Target, the Bacillota ribosomal silencing factor RsfS: MLTPREIADTAVKTLDAKQAKDIKLLHTTDLTVLADYFIICTATSSTHVKTLTDEVDKALSELGEPPLRREGYRGGGWILLDFGCVIVHIFQQDMREFYNLEHLWSDAEEISLSALPGPTA

Starting binder, a nanobody numbered sequentially along its chain: QVKLEESGGGLVQAGRSLRLSCAASEHNGNIAEMGWFRQAPGKERESVAVIEGFYGSTSYADSVKGRFTISRDNAKKTLYLQMNSLKPEDTAVYYCAAESPLIRGFDSWGQGTQVTVSS

Here is the predicted structure of the unmutated complex.
């Protein structure tokens, strides 16, 4: 059983390996009971959104941590993967800008991607 | 935080129409979907109609397709439900709700407005 941080690290590593752009890892344990980590990234097309989703799902499922749910958005520009303690958002750029999730955390963002050891996006 | 307030409910004869409004206050454009839900006495709350924030795509419960229309005025920050050809089965408390994009769940709700359809 992976810790919340290990789940988040695996997701970020997978996204980076599959060419996700502008990956942001937010540590939210002290801000909300909804999750310990939120991950936000950009895909270059609706097909890329799907590929990133499938690869993260596959990587964590193979480690015994399949997502609790996947929530797609009509039109394919956004998918959410819910691992309970970690929420992964995979957007096309225009949809990421529209929803602006980073703004919601701008006053209380705890952890940036630079806090992760190893390769960064 | 989104605050939601419904209006437009009332008593109406079957076959007639009613339009519900939902004013949404003080939000920063971070709502994934908005929708109308209803709860009849002794029944569970059910989805009636939902509209997506980005594309404006709509979806409806089968029981209301062709009769109800959801719409949104972004300038007024108001959600509408046009209810045509009303039936006694449509009698319920109608709720406006907003879906948080953070976890994709409806977490903001109005207080509800009663719609009663007499036969």
């Amino acid at each position: 059983m992976l810790t919340p941080r290990e789940i988040a690290d695996t997701a970020v590593k997978t996204l980076d390996a599959k060419q996700a752009k502008d990956i942001k890892l937010l540590h939210t344990t002290d801000l909300t009971v909804l999750a310990d980590y939120f991950i936000i990234c950009t895909a270059t097309s609706s097909t890329h959104v799907k590929t990133l989703t499938d690869e993260v799902d596959k990587a964590l499922s193979e480690l015994g941590e399949p997502p609790l749910r996947r929530e797609g958005y009509r039109g394919g520009g956004w998918i959410l993967l819910d691992f309970g303690c970690v929420i992964v958002h995979i957007f096309q750029q225009d949809m990421r800008e529209f929803y602006n999730l980073e703004h919601l955390w701008s006053d209380a963002e705890e952890i940036s991607l630079s806090a992760l050891p190893g390769p960064t996006a | 935080q989104v605050k939601l307030e419904e209006s437009g409910g009332g008593l109406v004869q079957a076959g007639r129409s009613l339009r519900l409004s939902c004013a949404a206050s003080e939000h920063n454009g971070n709502i994934a979907e908005m929708g109308w839900f209803r709860q009849a006495p002794g029944k569970e709350r059910e989805s009636v109609a939902v509209i997506e924030g980005f594309y404006g795509s709509t979806s409806y419960a089968d029981s209301v397709k062709g009769r109800f229309t959801i719409s949104r005025d972004n300038a007024k920050k108001t959600l509408y439900l046009q209810m045509n050809s009303l039936k006694p089965e449509d009698t319920a408390v109608y709720y406006c709700a907003a879906e948080s994009p953070l976890i994709r769940g409806f977490d903001s709700w109005g207080q509800g407005t009663q719609v009663t359809v007499s036969s």

The site on RsfS combines a helical face (Asp94, Met95, Phe98, Tyr99, Leu101, Leu104, Trp105), strands (including Arg69, Glu71, Trp78, Leu80 and His89) and loops (Leu34, Tyr73, Arg74, Gly75). All structures and outcomes here are computed, and none is confirmed by experiment. Each mutant is built on and compared with the template, the best design so far. Mutations always belong to the binder.

## Mutant 1

What happens to binding when the binder carries Leu102Ser/Arg104Leu?

Prediction: It probably stays level, so the template is unchanged. In CDR3, Ser102 keeps the backbone hydrogen bond to target His89 but loses leucine's packing against target Leu104 and Trp105. The binder's new Leu104 covers target Glu71, Trp78 and Leu80, as arginine did. A loss and a gain may be cancelling.

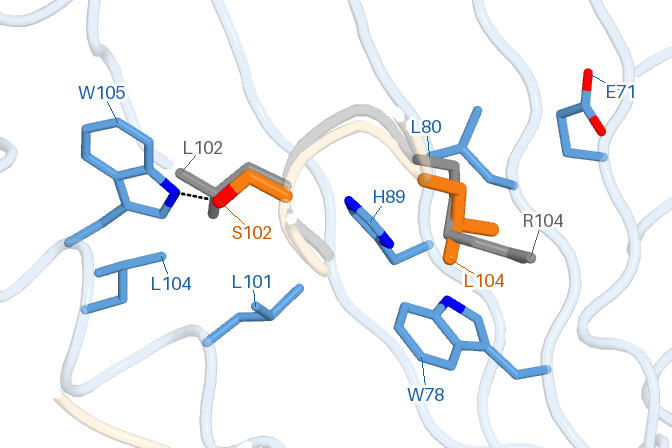
Leu102Ser/Arg104Leu near target Trp78, His89 and Trp105, with old side chains gray, new ones orange and target residues blue. Only one of the repeated predictions is pictured each time, with dashes for its possible hydrogen bonds; the description keeps to bonds found in a majority of the models.

## Mutant 2

Does Glu52Arg/Phe54Ile reduce binding?

Prediction: Yes, greatly, and the mutant cannot be placed reliably. In the template's CDR2, Glu52 forms a salt bridge with target Arg74, and Phe54 rests against target Tyr73, Asp94, Met95, Phe98 and Tyr99. Arginine would bring like charges together, while isoleucine would probably cover less of that patch.

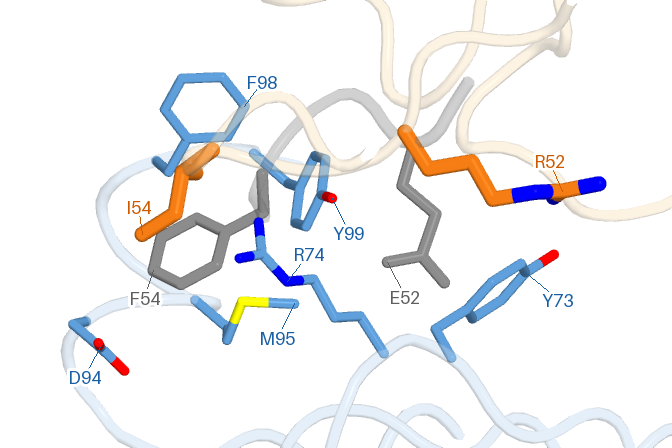
Glu52Arg/Phe54Ile near target Tyr73, Arg74 and Phe98.

## Mutant 3

Is the interaction likely to be reinforced by Asn28Lys/Gly53Pro?

Prediction: Yes, likely reinforced, and this becomes the template. Lys28 in CDR1 grazes target Leu104, where asparagine had no stable contact. Pro53 trades glycine's backbone hydrogen bond to target Tyr73 for light contact with Tyr73, Phe98 and Tyr99, while binder Glu52 gains a hydrogen bond to Tyr73. Proline may steady the loop, though either mutation could be responsible.

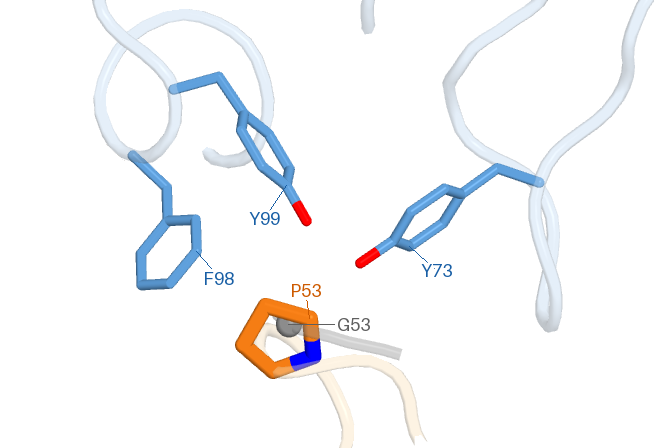
Gly53Pro beside target Tyr73, Phe98 and Tyr99.

## Mutant 4

Up, down or flat: how does Glu33Tyr/Leu102Trp affect binding?

Prediction: Sharply down, with no dependable pose. Tyrosine removes the salt bridge between binder Glu33 and target Arg74. Tryptophan may be too bulky for the space that Leu102 fills among target Leu34, Leu104 and Trp105.

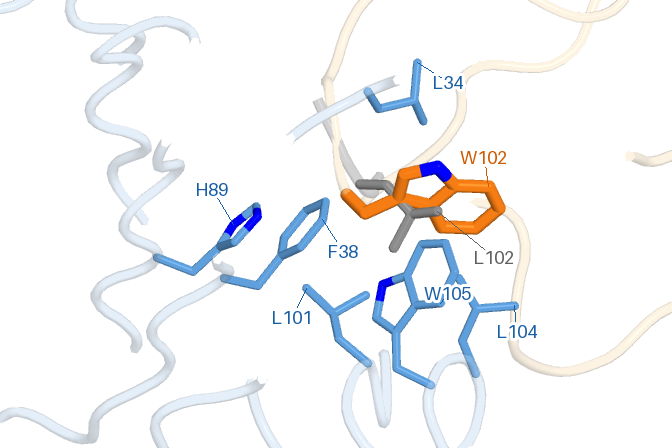
Leu102Trp among target Leu34, Leu104 and Trp105.

## Mutant 5

What happens to binding with Gly29Ala/Phe54Pro?

Prediction: It probably deteriorates, and the binder's placement becomes uncertain. Gly29 has no lasting contact to lose, whereas Phe54 lies against target Tyr73, Asp94, Met95 and Phe98. Exchanging that broad ring for a small one that constrains the backbone seems the likelier cause.

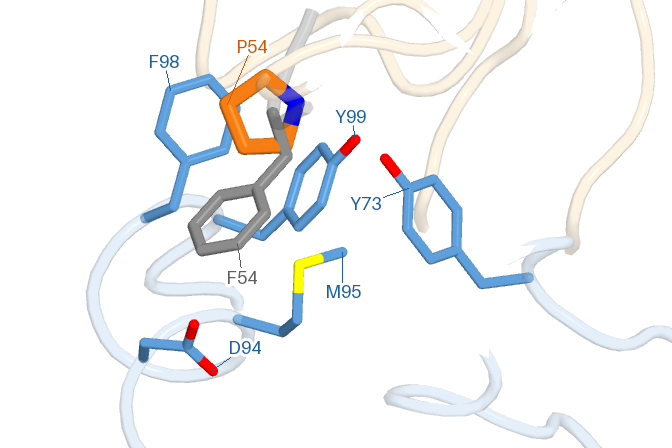
Phe54Pro near target Tyr73, Met95 and Phe98.

## Mutant 6

Does Gly29Gln/Arg104Leu reduce binding?

Prediction: No, it increases it greatly, and both mutations enter the template. Gln29 now brushes target Leu101 and Leu104. Binder Leu104 gives up arginine's hydrogen bonds to target Arg69 and Gly72 but still packs against Glu71, Trp78 and Leu80, and binder Ser57 gains a hydrogen bond to target Arg74. Leucine plausibly suits the greasy Trp78 and Leu80 surface, although it brought no net gain alongside Ser102 in mutant 1.

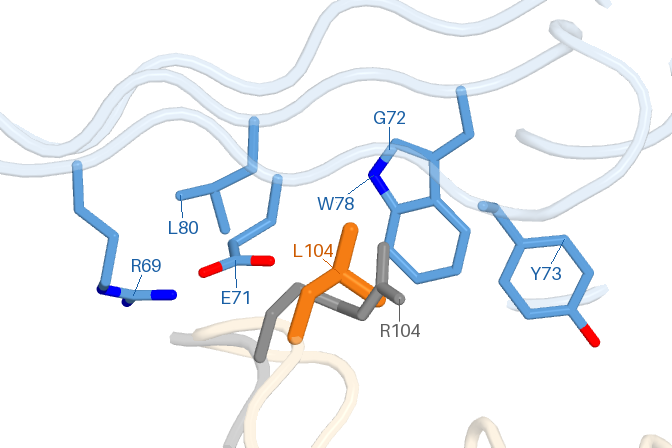
Arg104Leu against target Glu71, Trp78 and Leu80.

## Mutant 7

Is Glu52Leu/Tyr55Lys likely to strengthen the interaction?

Prediction: No, it is likely undermined. Leu52 still lies against target Tyr73 and Arg74 but cannot make glutamate's hydrogen bond to Tyr73. Lys55 only skims target Asp94, abandoning tyrosine's contacts with Tyr73 and Met95. A possible charge attraction seems a poor exchange for these losses.

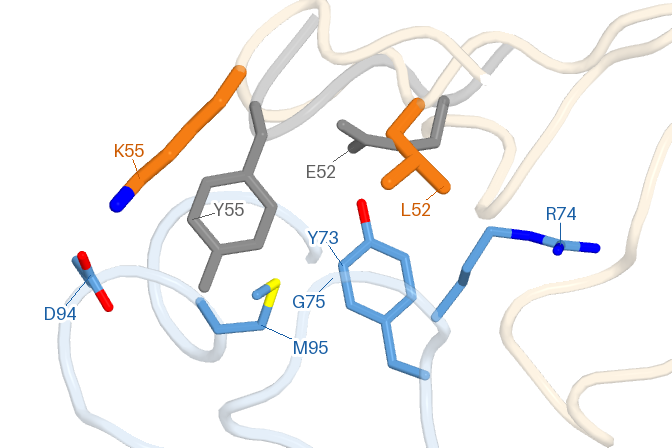
Glu52Leu/Tyr55Lys near target Tyr73, Arg74, Asp94 and Met95.

## Mutant 8

Does Pro53Gly/Leu104Arg send binding up, down or nowhere?

Prediction: Far down. Both reversions restore backbone hydrogen bonds, Gly53 to target Tyr73 and Arg104 to target Arg69. However, proline's contact with target Phe98 disappears, as do the hydrogen bonds from binder Glu52 and Ser57. Nonpolar packing may matter more here than the recovered bonds.

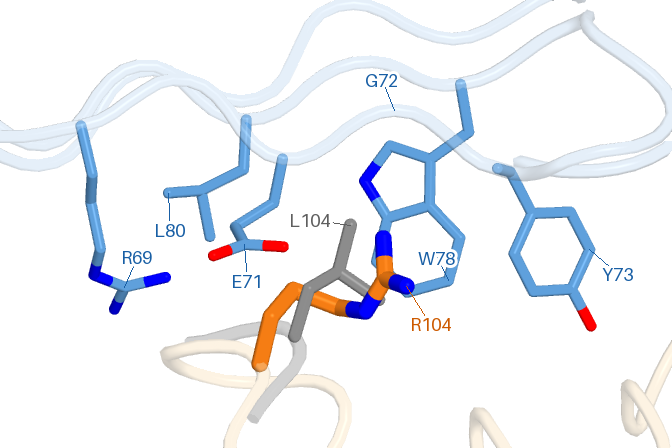
Leu104Arg near target Arg69, Glu71 and Trp78.

## Mutant 9

How does binding respond to Gln29Gly/Glu52Asp/Leu104Arg?

Prediction: It probably deteriorates severely. Gly29 loses a faint contact with target Leu101, and the shorter Asp52 keeps its bond to target Tyr73 but leaves Arg74. Arg104 again bonds to target Arg69 and Gly72. Undoing both mutations of mutant 6 probably explains much of the drop.

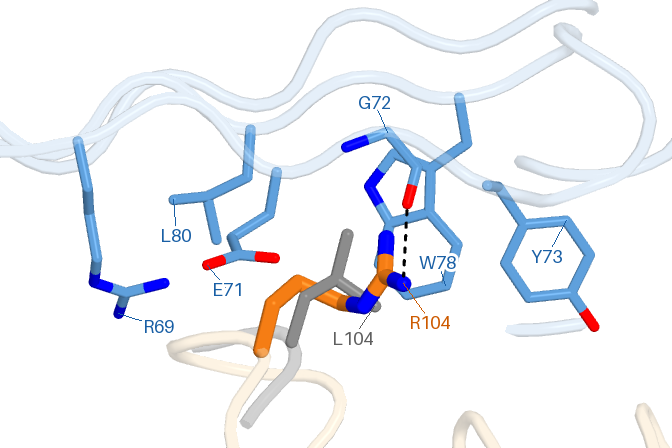
Leu104Arg beside target Arg69, Gly72 and Trp78.

## Mutant 10

Does Pro53Ala/Leu104Gly weaken binding?

Prediction: Yes, heavily, and no trustworthy complex emerges. Alanine shrinks the residue facing target Phe98. Glycine removes the whole side chain covering target Glu71, Trp78 and Leu80, presumably exposing that surface and loosening CDR3.

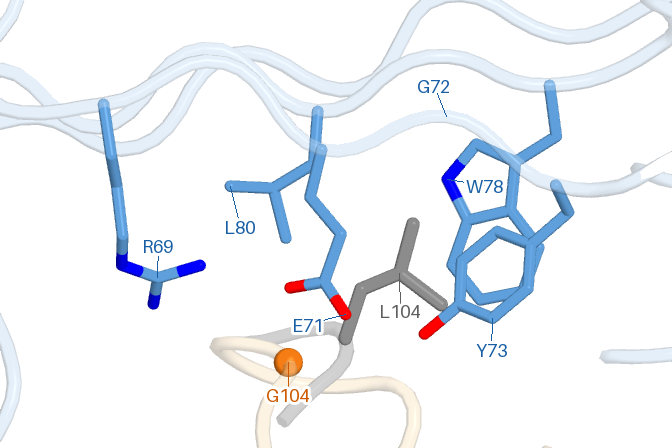
Leu104Gly near target Glu71, Trp78 and Leu80.

## Mutant 11

Is the interaction likely to be reinforced by Pro53Gly/Leu102Ser/Phe106Tyr?

Prediction: No, likely undermined. Gly53 swaps packing on target Phe98 for a backbone bond to Tyr73. Ser102 holds on to target His89 through its backbone but leaves Leu34, Leu104 and Trp105. Neither ring at binder position 106 makes steady contact, so lost hydrophobic packing is the probable cause.

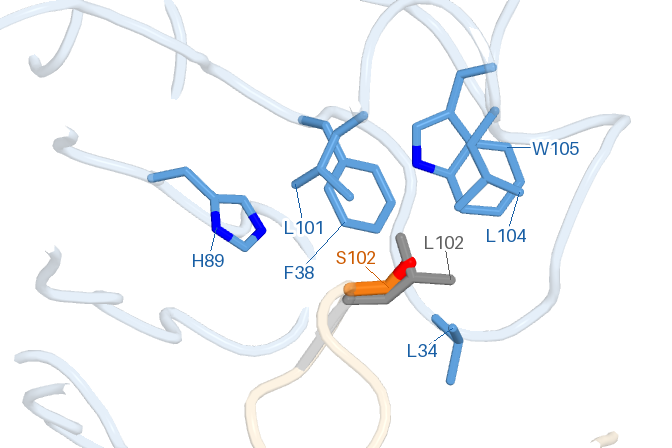
Leu102Ser near target Leu34, His89, Leu104 and Trp105.

## Mutant 12

Up, down or flat: how does Glu52Asp/Pro53Ala affect binding?

Prediction: Flat, so the template stays. Asp52 retains the hydrogen bond to target Tyr73 and forms a salt bridge with Arg74. Ala53 preserves the contact with target Phe98 and adds a backbone bond to Tyr73. This tolerance suggests that the losses in mutants 9 and 10 come mostly from their other mutations.

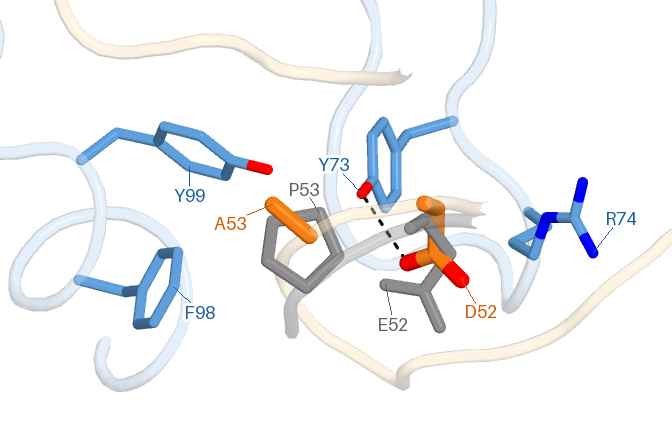
Glu52Asp/Pro53Ala beside target Tyr73, Arg74 and Phe98.

## Mutant 13

What happens to binding with Pro101Asn/Leu104Val?

Prediction: It probably falls steeply, and the pose is unresolved. Binder Pro101 nestles among target Trp78, Tyr99 and Leu101, a greasy setting for polar asparagine. Valine is hydrophobic but may be too short to match leucine's reach toward target Trp78 and Leu80.

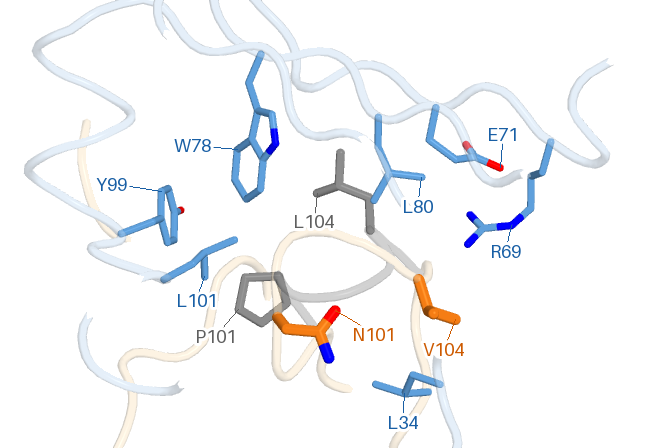
Pro101Asn/Leu104Val, laid onto the template's pose, near target Trp78, Leu80 and Tyr99.

## Mutant 14

Does Ala32Leu/Leu102Ala/Leu104Pro reduce binding?

Prediction: Yes, drastically, leaving no credible placement. Ala32 in CDR1 makes backbone hydrogen bonds to target Tyr73 and Tyr99, and leucine may crowd that close approach. The other mutations remove both CDR3 leucines, probably thinning the packing around target Trp105 and Trp78.

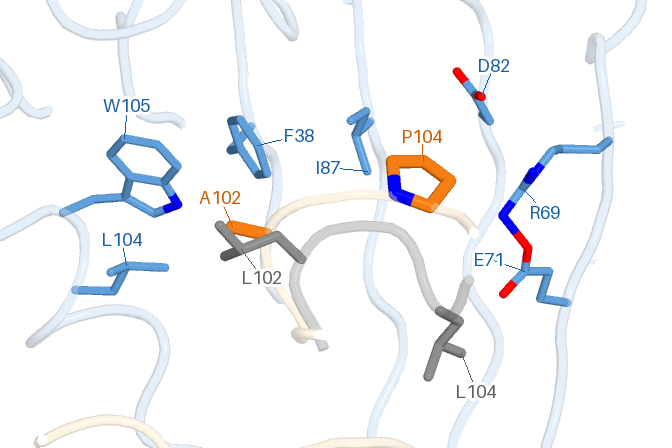
Leu102Ala/Leu104Pro near target Phe38, Glu71, Ile87 and Trp105.

## Mutant 15

Is Ile31Pro/Ser57Asn likely to strengthen the interaction?

Prediction: No, it is likely weakened. Pro31 makes a backbone bond to target Tyr99, which isoleucine merely grazed. Asn57 loses serine's hydrogen bond to target Arg74 and only brushes Arg74 and Gly75. With several gains elsewhere, the contacts do not readily explain the decline.

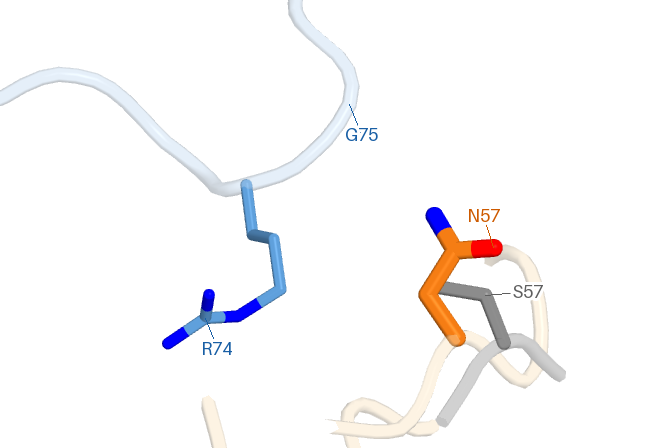
Ser57Asn beside target Arg74 and Gly75.

## Mutant 16

Does Ala32Pro/Pro53Gly/Leu104Gly send binding up, down or nowhere?

Prediction: Far down, and the binder finds no settled position. Proline lacks an amide hydrogen and could disrupt Ala32's backbone bonds to target Tyr73 and Tyr99. The glycines strip away side chains facing target Phe98 and Trp78, and may make both loops floppier.

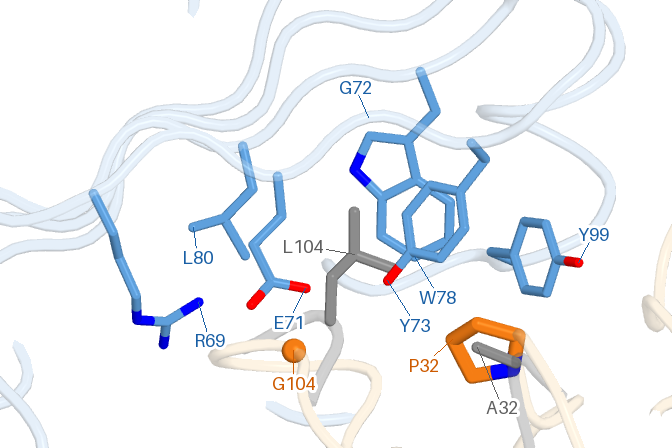
Ala32Pro/Leu104Gly near target Tyr73, Trp78 and Tyr99.

## Mutant 17

How does binding respond to Phe54Gln/Ile103Ser?

Prediction: It probably deteriorates greatly, with no reliable structure to inspect. Phe54 normally covers target Tyr73, Asp94, Met95 and Phe98, while Ile103 meets target Leu34 and bonds through its backbone to Arg69. Polar replacements probably suit these largely nonpolar contacts poorly.

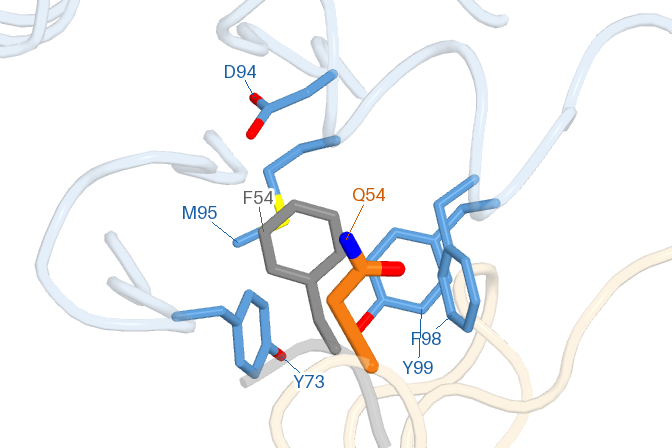
Phe54Gln near target Tyr73, Met95 and Phe98.

## Mutant 18

Does Asn30Ile/Gly105Arg/Phe106Tyr reduce binding?

Prediction: No, it increases it, and all three mutations are kept. Ile30 loses asparagine's hydrogen bond to the backbone of target Phe98 but still packs against Phe98 and Tyr99, whose rings may prefer a hydrophobic neighbour. Arg105 adds contact with target Arg69 despite their like charges, and Tyr106 has no steady contact. The gain cannot be assigned to one mutation.

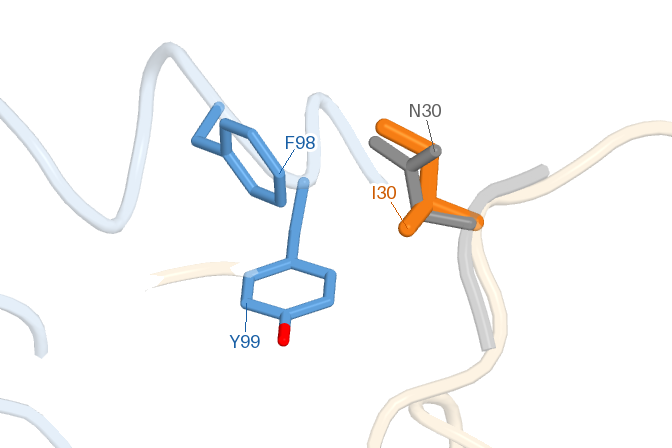
Asn30Ile against target Phe98 and Tyr99.

## The best design

Mutant 18 is the best overall, with a confidently modelled interface and predicted binding far better than at the start. It carries Asn28Lys/Gly29Gln/Asn30Ile/Gly53Pro/Arg104Leu/Gly105Arg/Phe106Tyr.

Final sequence: QVKLEESGGGLVQAGRSLRLSCAASEHKQIIAEMGWFRQAPGKERESVAVIEPFYGSTSYADSVKGRFTISRDNAKKTLYLQMNSLKPEDTAVYYCAAESPLILRYDSWGQGTQVTVSS

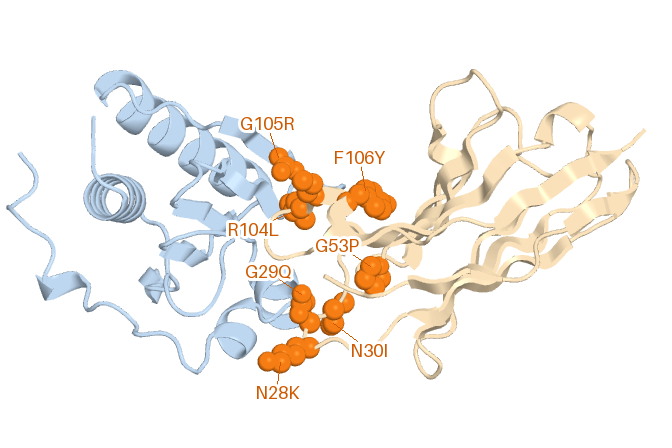
The final complex, with target pale blue, binder pale orange and side chains that differ from the start as orange spheres.

## What RsfS wants from a binder

The predictions favor hydrophobic coverage anchored by backbone hydrogen bonds, though every mutant combines changes, so individual preferences remain inferences. In CDR3, they favor Pro101 and Leu104 against target Trp78, Leu102 against target Leu34, Leu104 and Trp105, and Ile103 against target Leu34.

In CDR2, they favor aromatic Phe54 and Tyr55 around target Met95, an acid at position 52 bonding to target Tyr73, and proline or alanine at 53 against target Phe98. In CDR1, they favor a small Ala32 bonding to target Tyr73 and Tyr99, with Lys28, Gln29 and Ile30 extending contact along the helical face.

The predictions argue against replacing Phe54, reversing the charge at binder position 52, shrinking binder Leu104 or restoring its arginine, and making Leu102 much smaller or larger. Extra hydrogen bonds do not appear to repay lost packing on this target.